# Replacing side chains on a minibinder for a green algal dehydrogenase domain

A phenylalanine on a β-strand sits among the nonpolar side chains of this binding site, with an arginine on a helix nearby. The target is a 3-hydroxyacyl-CoA dehydrogenase NAD binding domain-containing protein from core chlorophytes, and the binder is a three-helix minibinder of 77 residues.

Target sequence: MASMLYQQMPSVVGIVGAGQMGCGIAQVIAQRGLTVLLNDVSSSVVERGLSGLQKGLERLVRKGAVSPDDATATLGRIHASHGGLDALRGADFIIEAVAEDEALKKEVFKGLDRVSRVETILASNTSSISITRIASATTKPHRVVGMHFMHPAPVVPLVELAKGMHTSQQGFLVYRLLMPLINEAFFLLSEGVGSAEDIDRSMRLGTAMKAGPLRLADQIGLDTCLSIMRALHSQFGDSKYRPCPLLVQYVDGGLLGAKSGRGVFQHDPLIHDISHASQPHVNLTHHVTGSGSQPHHHHSYHT

Starting binder: MNSEEIRAQLLAMAFFIEIMFYSALTKSGKKDKKAVKKFKKAYEEFHEHLRSPASNEELLEFLLELAEALQEFLDSQ

All structures and binding effects here come from computation rather than measurement. Each variant is made from the best design so far, the incumbent, and compared with it.

## E18R

E18R is predicted to be strongly deleterious. Glu18, on the binder's first helix, forms a salt bridge with target Arg32, and with arginine in its place no reliable binding mode emerges. Turning an attraction into a meeting of positive charges is the likely cause.

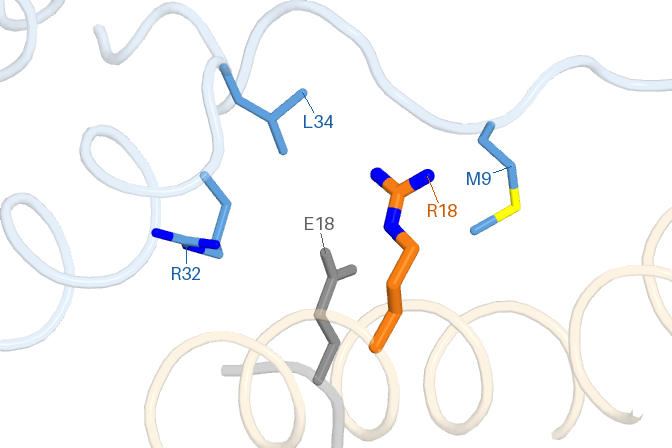
E18R near target Met9, Arg32 and Leu34, with the old side chain gray, the new one orange and target residues blue. Each close-up shows one of several predicted models, with close polar atoms joined by dashes; a bond that most other predictions lack is treated as absent in the text.

## M13L + I19R

The M13L + I19R variant ranks far worse. In the incumbent, Met13 lies against target Pro157 and Leu158, and Ile19 against target Ile29 and Phe149. The variant cannot be placed with confidence. Burying arginine among nonpolar groups is a plausible cause, although neither replacement is tested alone.

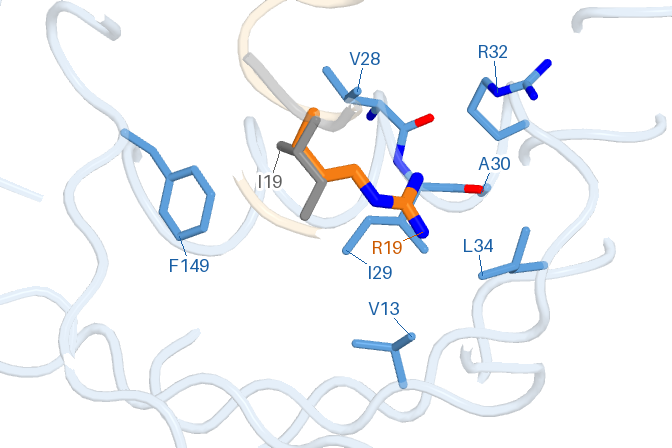
I19R laid onto the earlier design's pose, near target Val28, Ile29, Arg32 and Phe149.

## E5Q + F15W

With E5Q + F15W, predicted binding is greatly reduced. Binder Glu5 rests on target His142, while Phe15 fills a target pocket lined by Met9, Pro10, Val13, Ile29, Leu34 and Phe93. The variant yields no convincing complex. Tryptophan may be too bulky for the pocket, though Gln5 could contribute.

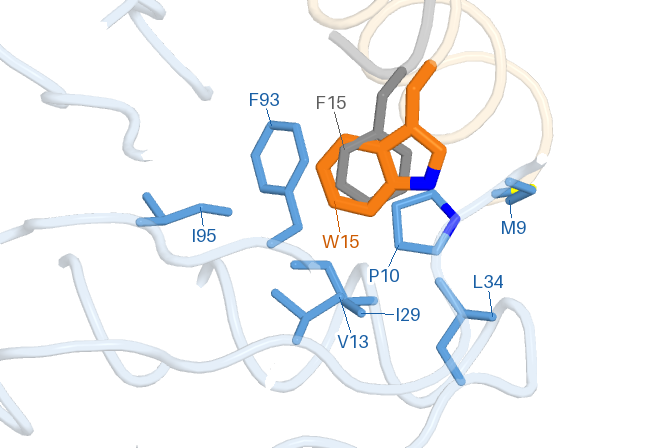
F15W among target Met9, Pro10, Val13, Ile29, Leu34 and Phe93.

## Y22D

Y22D is far inferior by the score, so the starting design remains the incumbent. Binder Tyr22 leans on target Arg32, and without it the binding mode becomes uncertain. Aspartate could in principle pair with arginine, but its short side chain apparently cannot substitute for a broad ring.

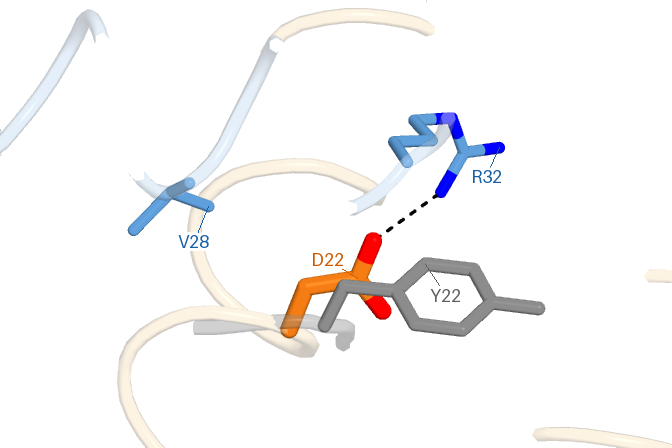
Y22D beside target Val28 and Arg32.

## S23A

S23A is predicted to be beneficial and becomes the incumbent. On the first helix, Ser23 only grazes target Val28, whereas alanine settles against it and the binder shifts position. Removing a hydroxyl probably suits this nonpolar neighbor, and alanine also favors helices.

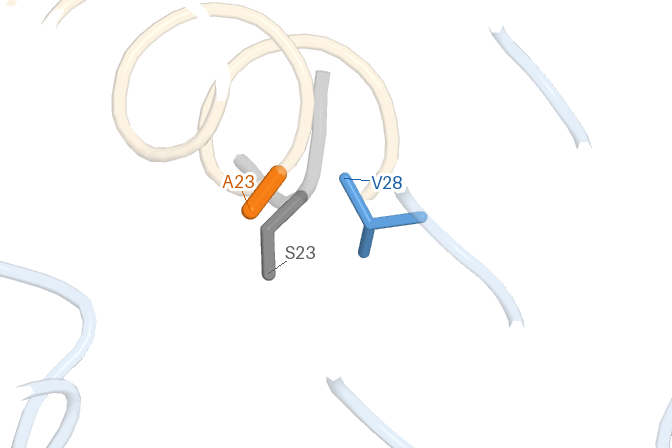
S23A beside target Val28.

## M13Q + T26L

Predicted binding is improved by M13Q + T26L, and both replacements are carried forward. In the shifted incumbent, Met13 contacts target Leu161; glutamine lies along target Pro157 and Leu158 instead. Binder Thr26 has no lasting partner, but the longer leucine reaches target Gln31. On the third helix, binder Glu68 also gains a salt bridge to target Lys210. Either replacement, or both, could account for the gain.

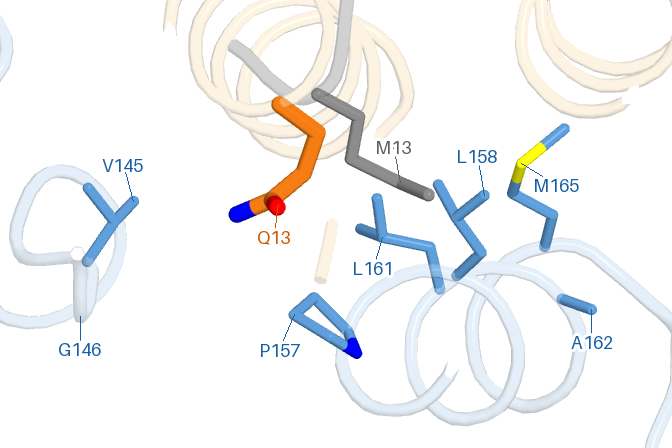
M13Q with target Pro157, Leu158 and Leu161.

## F46D + R51E

F46D + R51E ranks worse. On the binder's second helix, Phe46 and Arg51 only brush target Met9 and Gln7, respectively. Asp46 finds no stable partner, and Glu51 skims target Met4. The binder moves, gaining contacts with target Val145, Arg32 and Gln31, but its Glu4 and Arg7 lose hold of target Tyr6, including a backbone hydrogen bond. Those losses may outweigh the gains.

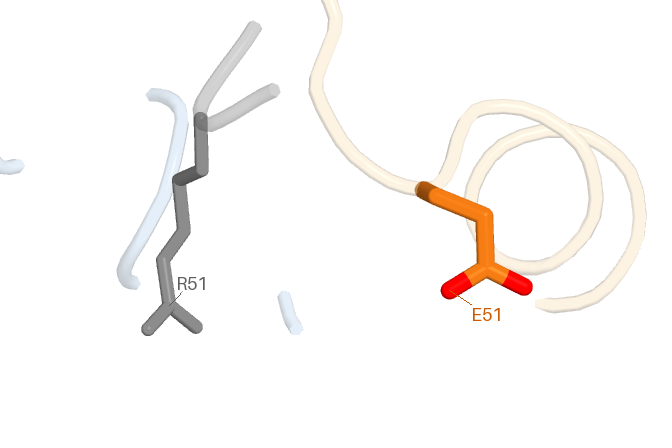
R51E with the old binder laid onto the new pose and no target residue close enough to draw.

## R51K + E68Q

R51K + E68Q is predicted to be neutral and is not kept. Binder Lys51, like the arginine, makes only glancing contact with target Gln7. Gln68 gives up the salt bridge to target Lys210, and binder Leu11 loses touch with target Met9. The bridge therefore seems dispensable, perhaps because water competes for both charges.

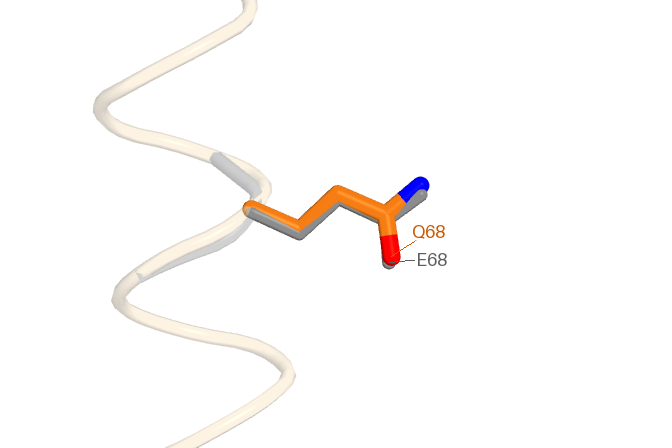
E68Q with the old binder laid onto the new pose and no target residue within drawing range.

## A8M

By the score, A8M is inferior. Binder Ala8 nestles against target Tyr6 and Ile121, whereas methionine extends toward target Glu119 and Arg143. Despite new contacts elsewhere, binder Arg7 loses its hydrogen bond to Tyr6, and binder Leu11 parts from target Met9 and Pro10. The larger side chain probably props this end of the helix away.

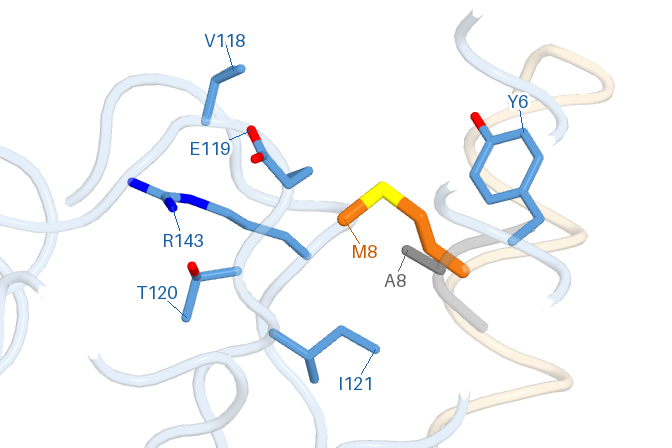
A8M among target Tyr6, Glu119, Ile121 and Arg143.

## L11V

L11V leaves predicted binding essentially unchanged, and leucine stays. Binder Leu11 touches target Tyr6, Met9, Pro10 and Phe93; valine keeps Tyr6 and Pro10 and picks up Ile121. Binder Tyr43 and Phe46 now meet Met9, which may compensate for the shorter side chain.

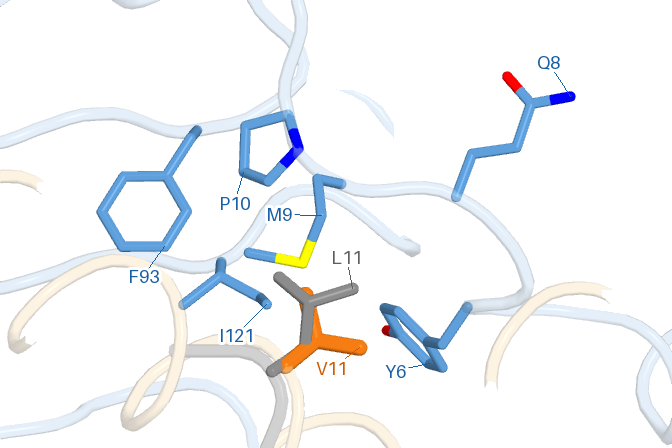
L11V among target Tyr6, Met9, Pro10, Phe93 and Ile121.

## K27Y

The K27Y replacement is predicted to be deleterious. Binder Lys27 lightly touches the target loop bearing Leu270, His272 and Asp273. Tyrosine hydrogen-bonds to target Gln27 and rests on target Ile274 and Ala277. Meanwhile, target Lys210 loses its bridge to binder Glu68 and finds binder Lys38 nearby. Since losing that bridge was tolerated earlier, charge repulsion is the more plausible cost.

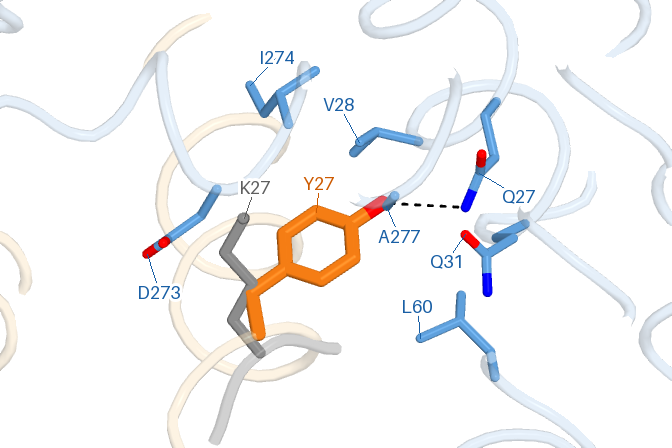
K27Y near target Gln27, Asp273, Ile274 and Ala277.

## F15Y + L50Y

Predicted binding is sharply reduced for F15Y + L50Y. In the incumbent, Phe15 occupies its nonpolar pocket and Leu50 lies along the target loop from Tyr6 to Met9. The variant has no dependable placement. A buried hydroxyl at position 15 may be costly, and the earlier tryptophan variant is consistent with a selective pocket, but Tyr50 could also crowd the loop.

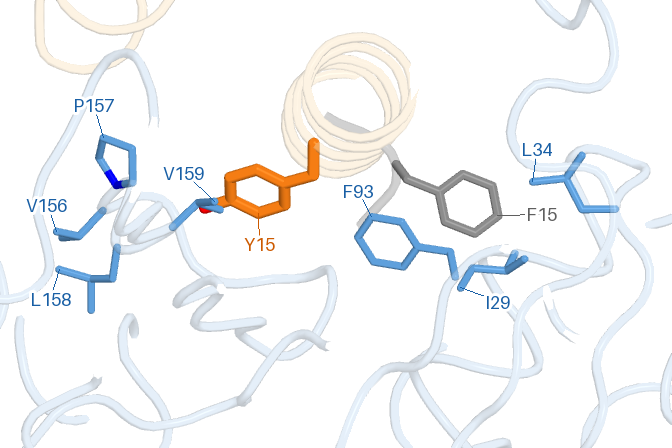
F15Y with target Ile29, Leu34, Phe93 and Pro157.

## D75E

D75E ranks about the same and is not adopted. Asp75, near the end of the binder's third helix, has no persistent target contact, and glutamate only just reaches target Arg215 and Gln219. Extending the same charge at the rim appears to matter little.

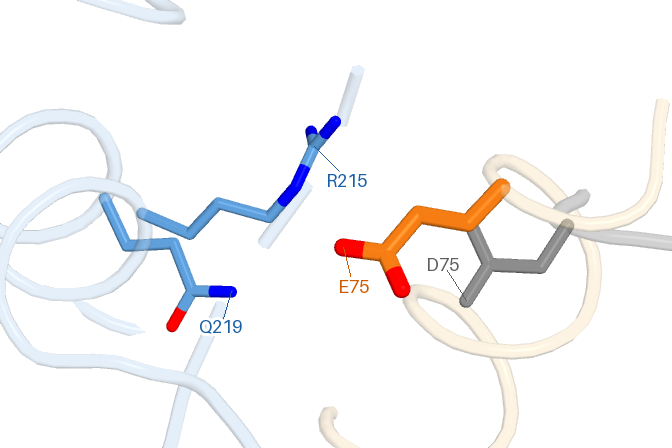
D75E near target Arg215 and Gln219.

## L64I

L64I is predicted to be neutral, so the incumbent stands. Both isomers rest against target Leu158 from the binder's third helix, suggesting that this nonpolar contact tolerates either branching pattern.

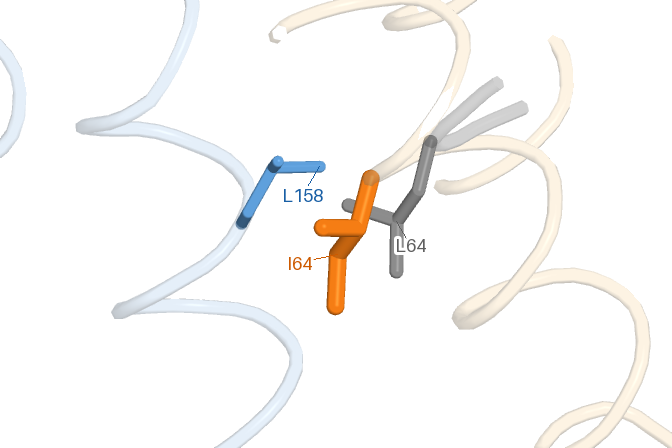
L64I beside target Leu158.

## Q13S + K27A

Q13S + K27A ranks far worse. Binder Gln13 lies against target Pro157 and Leu158, but serine scarcely reaches Pro157. Ala27 loses the lysine's faint contact with the target loop around His272. The binder shifts, separating its Phe15, Met20 and Ala23 from target Ile29, Leu270 and Ile271, respectively. Shorter side chains may leave the helix poorly supported, though their separate effects are unknown.

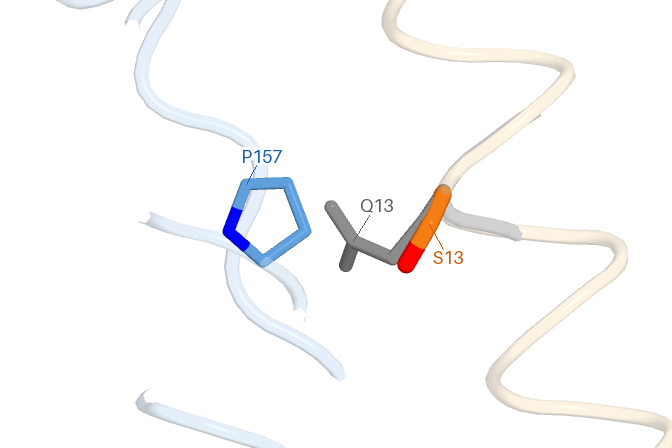
Q13S near target Pro157, with the old binder laid onto the new pose.

## What the predictions favor

The best design carries M13Q + S23A + T26L. It ranks better than the start, and its interface is predicted with confidence.

Final binder: MNSEEIRAQLLAQAFFIEIMFYAALLKSGKKDKKAVKKFKKAYEEFHEHLRSPASNEELLEFLLELAEALQEFLDSQ

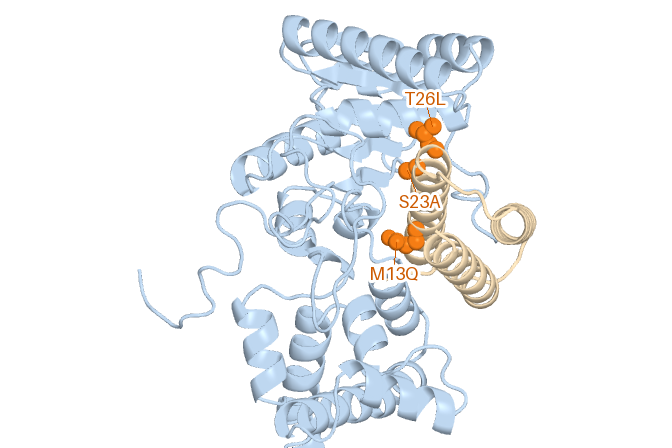
The final complex, with the target pale blue, the binder pale orange and side chains that differ from the start as orange spheres.

The binder's first helix carries most of the modelled interface. Its Leu11, Ala12, Phe15, Phe16, Ile19 and Met20 cover the nonpolar surface around target Phe93, Ile29 and Phe149, while its Glu4 and Arg7 hold target Tyr6. Binder Leu50 and Leu64 add support from the other helices.

On the binder, the predictions favor phenylalanine at 15, alanine at 8 and 23, and glutamate at 18 with tyrosine at 22 to engage target Arg32. Gln13 and Leu26 are favored as a pair. Conservative replacements at 11, 51, 64, 68 and 75 make little predicted difference.

The predictions disfavor a positive charge at 18, aspartate at 22, and a larger or aromatic side chain at 8 or 27. Paired replacements also caution, less directly, against charging position 19, enlarging Phe15 or Leu50, making 46 and 51 acidic, or shortening 13 and 27 together.